The target was the DUF2007 domain-containing protein.

Target sequence: MEDEQLYDLVFPPGTPRTIIRDILNKFDIELIDRSETLSFANMEGDARNLIAARGKKEVMLEVEKYFKDQIQKFINDS

Starting binder sequence: GPSSVQVVDIEFPELSKDEATIRARTLASAEALRRLEIVKDAEILPDGRSIRLTLVVKDLKPGERISPNRARKMVLAAGLKKAWRLAREPPPQ

Predicted structure:
Amino acid sequence: MEDEQLYDLVFPPGTPRTIIRDILNKFDIELIDRSETLSFANMEGDARNLIAARGKKEVMLEVEKYFKDQIQKFINDS
Amino acid sequence: GPSSVQVVDIEFPELSKDEATIRARTLASAEALRRLEIVKDAEILPDGRSIRLTLVVKDLKPGERISPNRARKMVLAAGLKKAWRLAREPPPQ
């Protein structure tokens, strides 16, 4: 098929633990505890020691969709 | 609406029980938060897990104080609205 390039979704500060756990349970991804420079491409500013979900492109596109949806619900449940 | 500068101490729940990991992530969180336009300052506190946020908050009534829960949700919402991308390449247009 295509090259197996892996993609990271860096969880911004304040992401609820339950959402992270749900992502780990629902998707074939790995939790990454290492920082990288994400300031200009992924997250403006440096998120060097934030955690991330890492997986194959197709999976991570679905993770991103799920994540944004779940975070929006969490914010709206105030 | 009017805006005000609010100082609030917050703590994010942590997956790890390792104190060094918690401190490193809290420091990284403070660094990431300082890059948000609504955040004037974010400083890790001595407990290594709390952050003192200085926030610009709109539409508070006179004398109203922002709660830690509301502050956490505000910074999360601001971070979500920043353009951030999967992994090492920008998403398609």
């Amino acid at each position: 098929m295509e090259d197996e390039q892996l993609y990271d979704l860096v969880f911004p500060p304040g992401t609820p633990r339950t959402i992270i756990r749900d992502i780990l349970n629902k998707f074939d991804i790995e939790l990454i505890d290492r920082s990288e420079t994400l300031s200009f491409a992924n997250m403006e500013g440096d998120a060097r020691n934030l955690i991330a979900a890492r997986g194959k492109k197709e999976v991570m596109l679905e993770v991103e969709k799920y994540f944004k949806d779940q975070i929006q619900k969490f914010i709206n449940d105030s | 609406g009017p805006s005000s500068v609010q100082v609030v101490d917050i703590e994010f729940p942590e997956l790890s029980k390792d104190e060094a990991t918690i401190r490193a992530r809290t420091l990284a969180s403070a660094e990431a938060l300082r890059r948000l336009e609504i955040v004037k300052d974010a400083e890790i506190l001595p407990d290594g897990r709390s952050i003192r946020l200085t926030l610009v908050v709109k539409d508070l009534k006179p004398g109203e104080r922002i709660s830690p829960n509301r502050a956490r949700k505000m910074v999360l919402a601001a971070g979500l609205k920043k353009a951030w991308r999967l992994a090492r390449e920008p998403p398609p247009q």

Structures and outcomes alike were computed predictions, with nothing measured in the laboratory.

## Mutant 1

With the binder substitutions alanine 28 to valine and lysine 82 to proline, predicted binding appeared diminished. Ala28, in the binder's first helix, had rested against target Asn49 and Leu50, while Lys82, in the second, had no steady contact. The mutant could not be placed reliably on the target. Valine may have crowded its site, or proline may have distorted the helix.

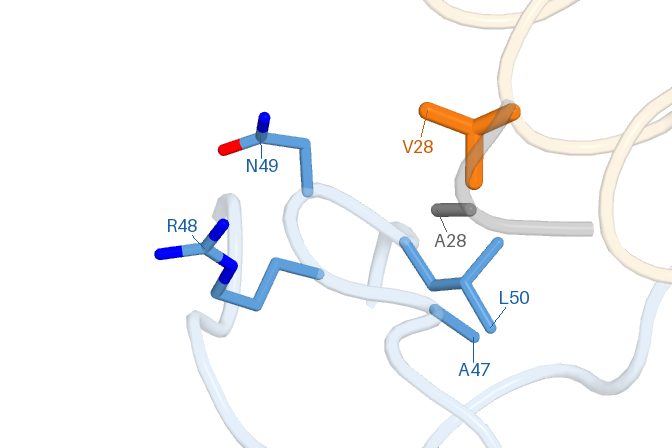
Alanine 28 to valine near target Asn49 and Leu50, with the old side chain gray, the new one orange and target residues blue. The close-ups each come from a single predicted structure, whose polar contacts are dashed; the text goes by what most predictions agree on, which may be fewer bonds.

## Mutant 2

The mutant combining leucine 76 to phenylalanine, arginine 85 to glutamate and leucine 86 to phenylalanine was expected to bind far less avidly than the incumbent, the best design so far. Leu76, in the second helix, had nestled among target Pro12, Gly14, Ile71, Phe74 and Ile75. In the following loop, Arg85 had grazed target Asp8 and Leu86 had met target Tyr7. No dependable complex emerged, possibly because an aromatic ring overfilled the site of Leu76.

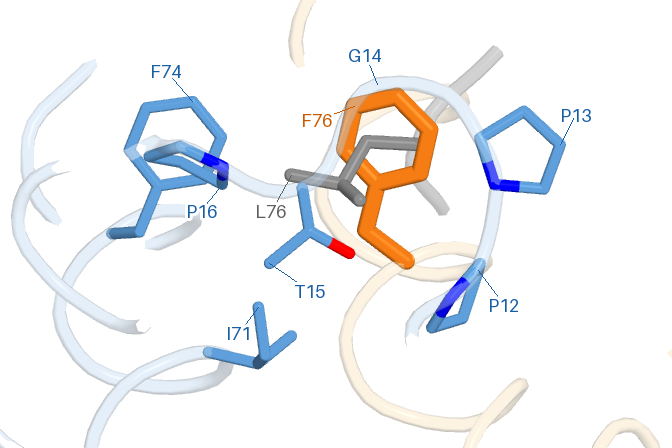
Leucine 76 to phenylalanine, with target Pro12, Gly14, Ile71 and Phe74.

## Mutant 3

The arginine 25 to phenylalanine, serine 29 to methionine variant was a much weaker predicted binder than the incumbent. In the first helix, Arg25 had formed a salt bridge with target Asp33 and touched target Ile51, while Ser29 lay against target Pro13. The new binding mode was uncertain, but phenylalanine cannot form that bridge, and methionine needs more room than serine.

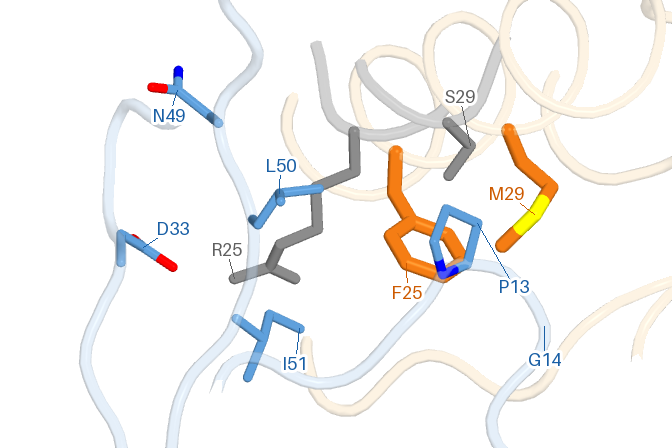
Arginine 25 to phenylalanine and serine 29 to methionine, with target Pro13, Asp33 and Ile51.

## Mutant 4

In the presence of alanine 28 to glycine, serine 29 to asparagine and leucine 76 to phenylalanine, modelled binding appeared greatly diminished. All three original residues had touched the target, and no reliable arrangement replaced their contacts. Glycine removes a methyl group and tends to loosen helices. Phe76 had also featured in mutant 2, which made it suspect without isolating it.

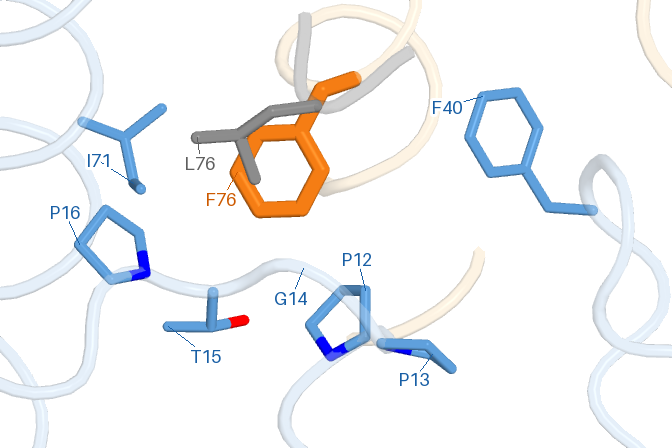
Leucine 76 to phenylalanine, with target Pro12 through Pro16, Phe40 and Ile71.

## Mutant 5

The tryptophan 84 to aspartate, arginine 88 to lysine mutant was expected to bind more avidly than the incumbent, and replaced it. Both positions lay in the binder's C-terminal loop. Trp84 had leaned on target Leu9, whereas Asp84 made a hydrogen bond from its backbone to target Lys68. Arg88 had been close to the like-charged target Arg54, whereas Lys88 lay along target Gln5 and Tyr7.

Binder Glu89 also gained a backbone pairing with target Leu6, and binder Leu15 reached target Ile51. Relief of charge repulsion and a better-seated loop plausibly contributed.

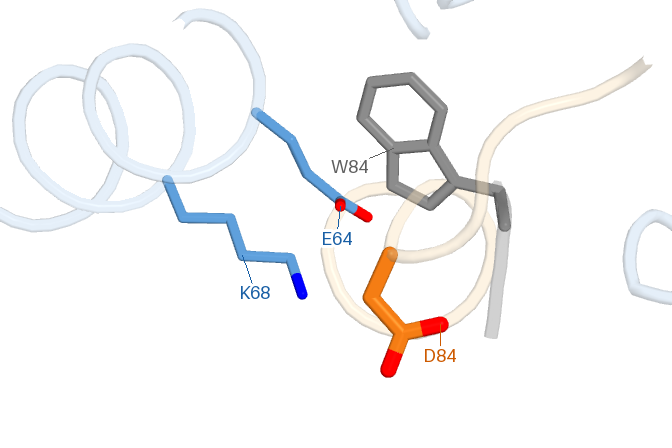
Tryptophan 84 to aspartate beside target Glu64 and Lys68, with the old binder laid onto the new pose.

## Mutant 6

The variant carrying lysine 73 to arginine and lysine 82 to arginine was a much weaker predicted binder than the incumbent. Lys73, in the second helix, had contacted target Phe74 and hydrogen-bonded to the backbone of target Asp77; Lys82 had no steady partner. The mutant's placement was unresolved. Both charges were conserved, so side-chain shape may have mattered.

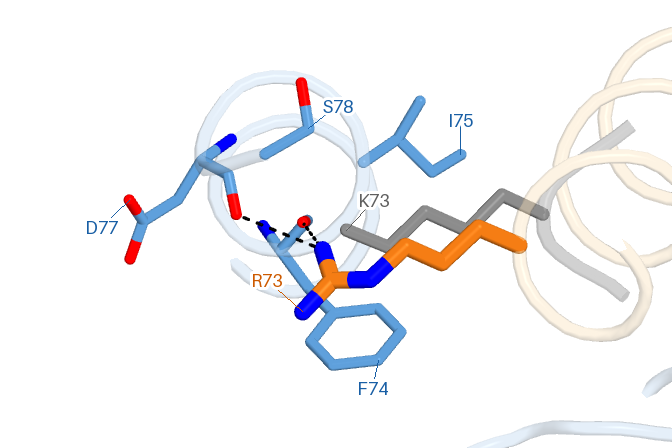
Lysine 73 to arginine, with target Phe74, Ile75, Asp77 and Ser78.

## Mutant 7

With alanine 24 to tryptophan and glutamine 93 to histidine, computed binding appeared diminished. Despite its size, Trp24 in the first helix only brushed target Asn49, as alanine had, and neither terminal residue engaged the target. Binder Leu80 lost contact with target Lys68, but the local contacts offered no clear explanation.

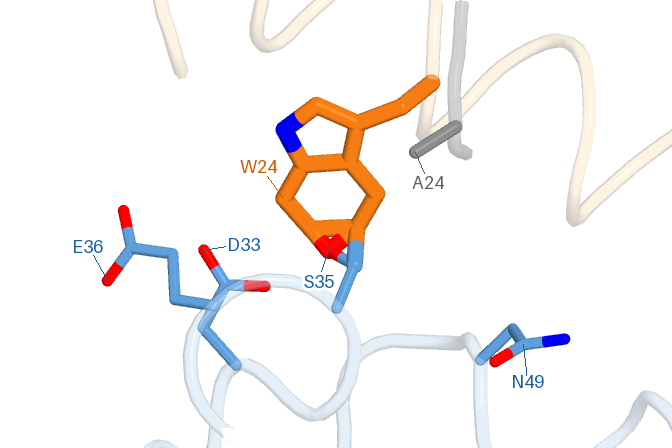
Alanine 24 to tryptophan, with target Asp33, Ser35, Glu36 and Asn49.

## Mutant 8

The arginine 25 to lysine, leucine 86 to methionine mutant was expected to bind about as well as the incumbent, which was retained. Lys25 preserved the salt bridge to target Asp33 while trading target Ile51 for Ser35, suggesting that either cation could serve. Leu86 had by now spread across target Tyr7, Leu9, Met60, Leu61 and Glu64; Met86 kept only Met60 and Leu61. Binder Leu15 also lost target Ile51, with no evident net cost.

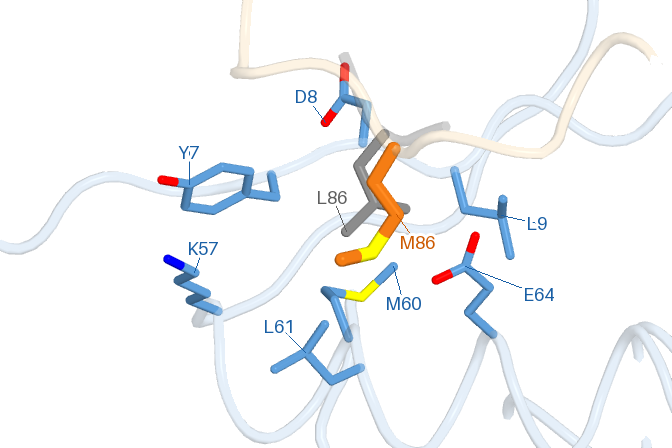
Leucine 86 to methionine, with target Tyr7, Leu9, Met60, Leu61 and Glu64.

## Mutant 9

The alanine 28 to lysine, leucine 76 to isoleucine variant was a far weaker predicted binder than the incumbent, and no trustworthy complex was obtained. Lysine put a long, charged chain where alanine had met target Asn49 and Leu50. Isoleucine kept the hydrophobicity of Leu76 but branches nearer the backbone, which may have fitted poorly between the target's Pro12 loop and Ile71 helix.

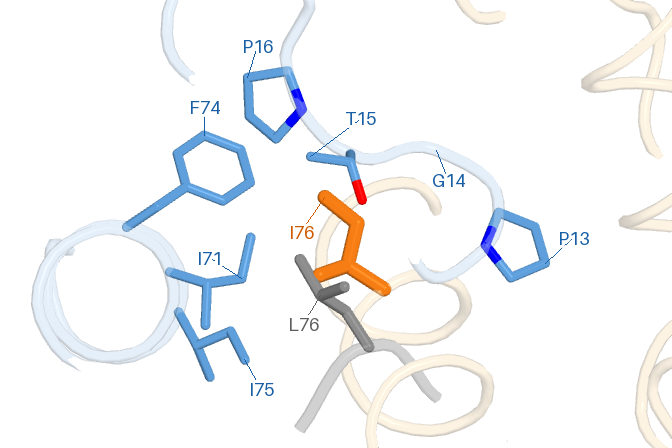
Leucine 76 to isoleucine, with target Gly14, Ile71, Phe74 and Ile75.

## Mutant 10

In the presence of glycine 79 to serine and glutamate 89 to isoleucine, predicted binding appeared enhanced, and both were carried forward. In the second helix, Ser79 rested on target Pro12, which glycine had only grazed. In the loop, Ile89 gave up glutamate's salt bridge to target Arg54 but still touched that residue and paired with the backbone of target Leu6. It added contact with target Asp8 and a hydrogen bond from its backbone to target Gln5. Closer packing at either position may have outweighed the lost charge pair.

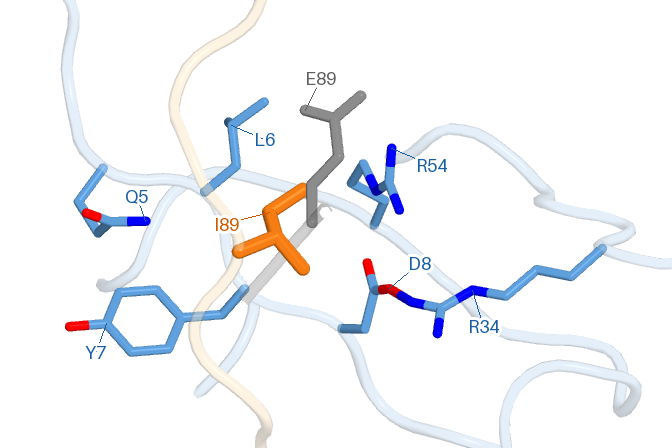
Glutamate 89 to isoleucine, with target Gln5, Leu6, Asp8 and Arg54.

## Mutant 11

The mutant with alanine 20 to serine, leucine 33 to methionine and lysine 88 to tryptophan was expected to bind far less avidly than the incumbent. In the first helix, position 20 still had no partner and Met33 kept leucine's contact with target Pro13. Trp88, however, left target Gln5 and Tyr7 and only skimmed target Glu64.

The binder shifted: its Ala87 gained target Glu64, but its Leu80 lost target Lys68 and its Leu86 lost target Met60 and Leu61. The bulky tryptophan may have unseated the loop.

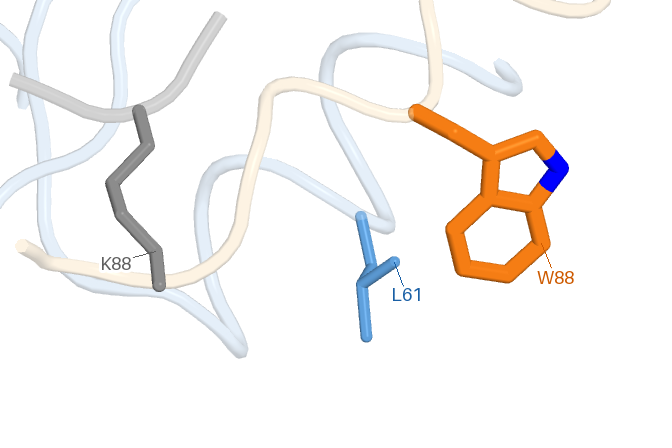
Lysine 88 to tryptophan, with target Leu61 and the old binder laid onto the new pose.

## Mutant 12

The variant combining alanine 20 to glycine, alanine 32 to arginine and alanine 77 to lysine was a weaker predicted binder than the incumbent. Position 20 remained free of the target, Arg32 touched target Pro13 as alanine had, and Lys77 leaned more fully on target Ile75. These contacts did not explain the decline, although charges beside nonpolar residues, or glycine in a helix, could have been costly.

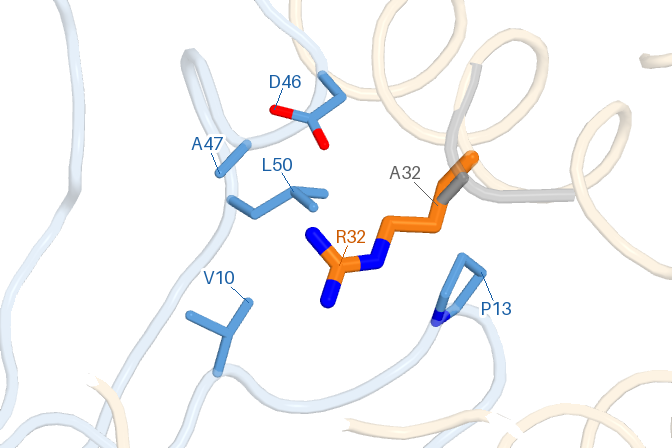
Alanine 32 to arginine, with target Val10, Pro13, Asp46, Ala47 and Leu50.

## Mutant 13

With leucine 80 to methionine and alanine 87 to valine, modelled binding appeared enhanced, and this mutant became the incumbent. Met80, in the second helix, met the same target residues as leucine: Phe67, Lys68 and Ile71. Val87 kept the backbone pairing with target Asp8. The unchanged partners left the gain unexplained, though flexible methionine may have fitted better, and valine favors an extended backbone.

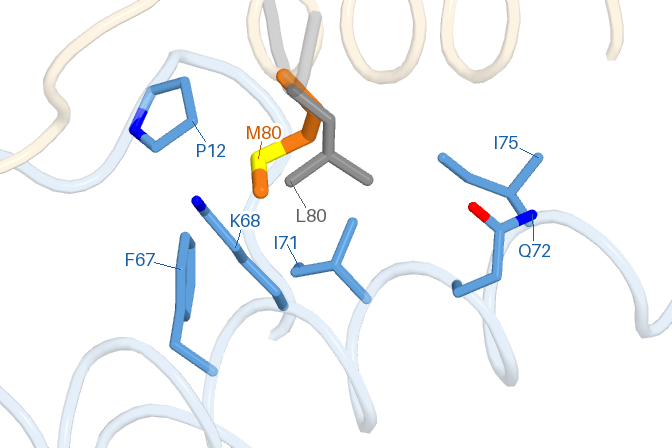
Leucine 80 to methionine, with target Phe67, Lys68 and Ile71.

## Mutant 14

The mutant carrying glutamate 14 to aspartate, arginine 72 to histidine and leucine 86 to histidine was expected to bind more avidly than the incumbent, and succeeded it. Loop residue Asp14 only grazed target Arg17, as glutamate had. Where Arg72 in the second helix had no steady contact, His72 lay against target Gly14 and Phe74 and hydrogen-bonded to the Gly14 backbone. His86 left target Tyr7, Met60 and Leu61, kept Leu9, gained Lys68 and bonded through its backbone to Glu64.

The pose shifted, bringing binder Leu15 onto target Ile20 and Arg21, and binder Lys73 onto target Ile75. Binder Arg85 lost its links to target Val10 and Lys68, and binder Val87 its pairing with target Asp8. The new His72 contacts were a plausible, but unisolated, source of the gain.

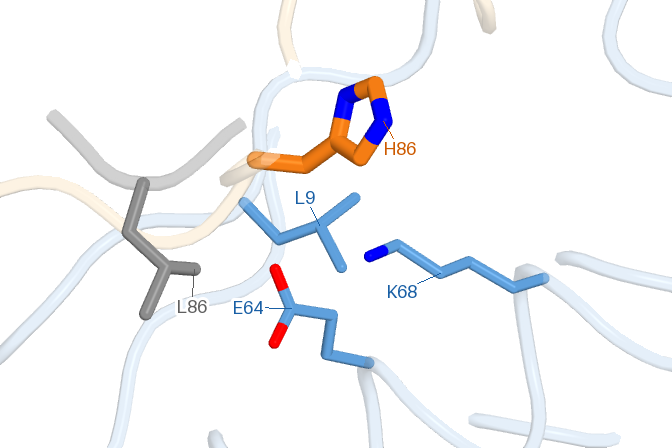
Leucine 86 to histidine beside target Leu9, Glu64 and Lys68, with the old binder laid onto the new pose.

## Mutant 15

The threonine 21 to alanine, glutamate 31 to arginine variant was essentially no different from the incumbent in predicted binding and was not adopted. Ala21 lost threonine's contact with target Glu36, and binder Leu15 lost target Arg21. Arg31 brushed target Asp46 instead of Gly45, forming no salt bridge. Both first-helix positions seemed peripheral.

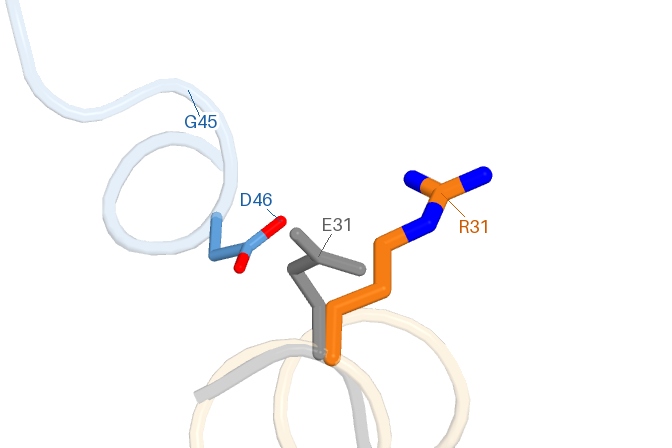
Glutamate 31 to arginine, with target Gly45 and Asp46.

## Mutant 16

In the presence of arginine 25 to lysine and methionine 80 to glutamine, computed binding appeared sharply diminished, with no convincing pose. Lys25 had been tolerated in mutant 8, although Arg25 had since added a hydrogen bond to target Ser35. The likelier cause was Gln80, which brought a polar amide to a site lined by target Phe67 and Ile71.

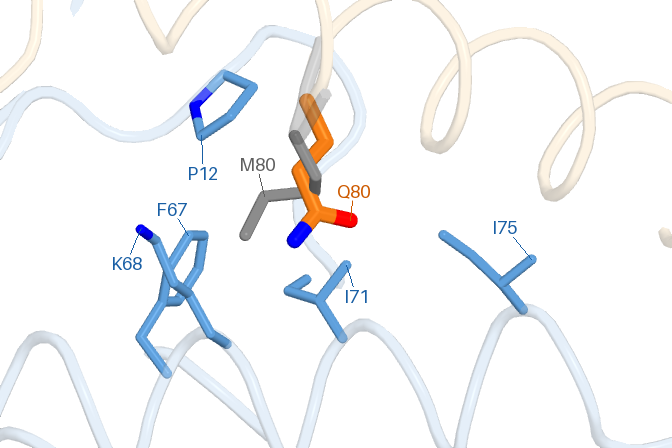
Methionine 80 to glutamine, with target Phe67, Lys68 and Ile71.

## Mutant 17

The alanine 77 to isoleucine, valine 87 to alanine mutant was expected to bind far less avidly than the incumbent, and its position on the target was undetermined. Ala77 had just reached target Ile75, while Val87 now covered target Tyr7, Leu9, Met60 and Glu64. Alanine had served at 87 earlier, but may have been too small in the shifted loop. Isoleucine might also have crowded position 77.

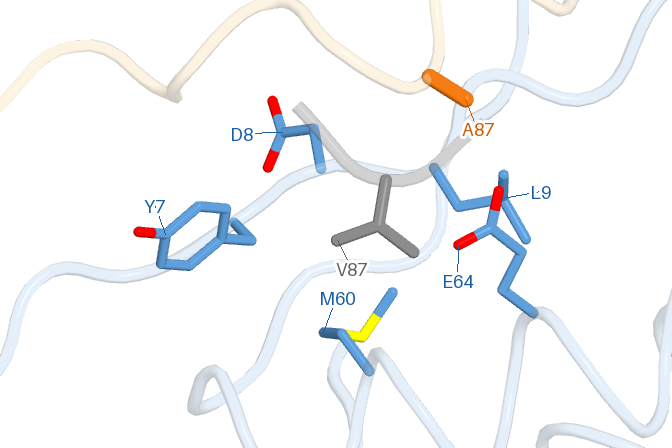
Valine 87 to alanine, with target Tyr7, Leu9, Met60 and Glu64.

## Mutant 18

The threonine 21 to alanine, lysine 73 to glutamate variant was a much weaker predicted binder than the incumbent and yielded no reliable structure of the complex. Ala21 had been tolerated in mutant 15, which pointed to Glu73. Lysine had lain across target Phe74 and Ile75 and hydrogen-bonded to the backbone of target Asp77. Glutamate cannot donate that bond and would bring negative charge to an acidic helix end.

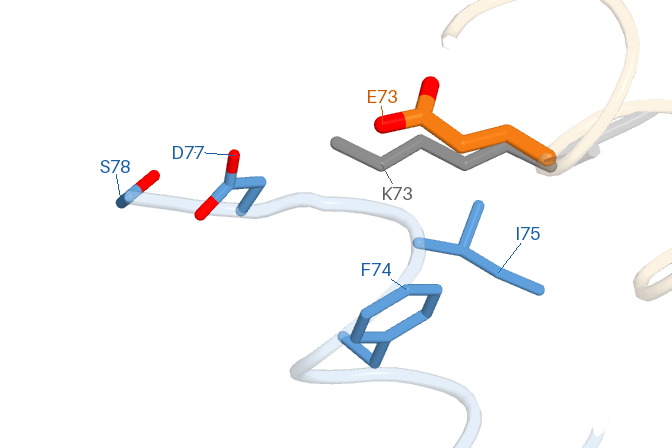
Lysine 73 to glutamate, with target Phe74, Ile75, Asp77 and Ser78.

## Mutant 19

With leucine 15 to arginine, leucine 33 to glutamate and methionine 80 to isoleucine, predicted binding appeared greatly diminished, and the pose was uncertain. Leu15 had contacted target Arg17, Ile20 and Arg21, where another arginine risked repulsion. Glu33 replaced a nonpolar partner of target Pro13 with a charge, and Ile80 changed the shape facing target Phe67 and Ile71. Any of these could have contributed.

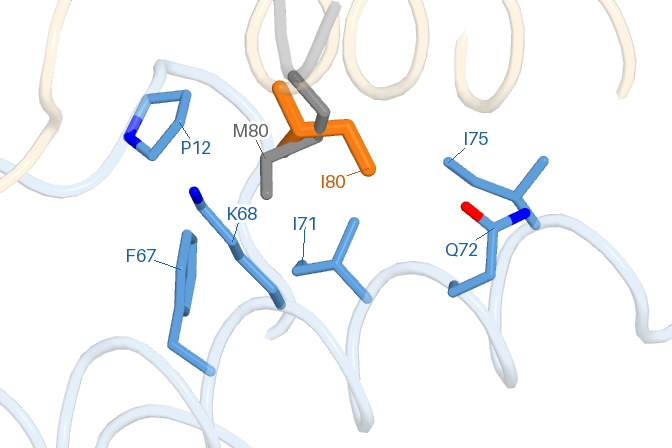
Methionine 80 to isoleucine, with target Phe67, Lys68 and Ile71.

## Final design and target preferences

Mutant 14 was the best design overall, with a confidently modelled interface and far stronger predicted binding than the start. It retained the substitutions of mutants 5, 10 and 13 along with its own.

Final sequence: GPSSVQVVDIEFPDLSKDEATIRARTLASAEALRRLEIVKDAEILPDGRSIRLTLVVKDLKPGERISPNRAHKMVLAASMKKADRHVKIPPPQ

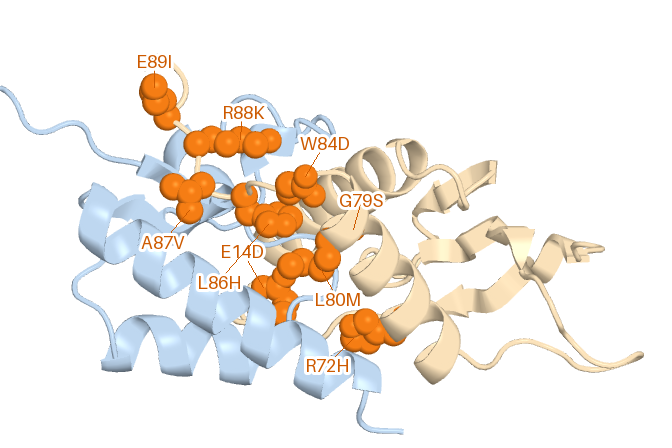
The final complex, with the target pale blue, the binder pale orange and side chains that differ from the start as orange spheres.

Because substitutions were always combined, preferences at individual positions remained inferences. On the binder's second helix, the predictions favored leucine at 76 and methionine at 80 against the nonpolar surface of target Pro12, Phe67, Ile71 and Phe74. Serine at 79 added packing, while histidine at 72 and lysine at 73 supplied hydrogen bonds to the target backbone.

On the first helix, they favored a cation at 25 for target Asp33, small residues at 28, 29 and 32 near target Pro13, Asn49 and Leu50, and a nonpolar residue at 33. Nearby, binder Phe12 covered target Pro13 and Gly14, and binder Leu15 met target Ile20.

In the C-terminal loop, they favored Asp84, His86, Val87, Lys88 and Ile89. Valine covered the patch around target Tyr7, Leu9 and Met60, the Lys88 backbone paired with target Asp8, and binder Pro90 lay against target Leu6 and Arg54.

The predictions disfavored mutants that replaced Leu76 or Lys73, even conservatively, enlarged positions 28, 29, 32 or 77, or removed the charge at 25. The same held for those with glutamine or isoleucine at 80, tryptophan at 88, arginine at 15 or, once the loop had shifted, alanine at 87.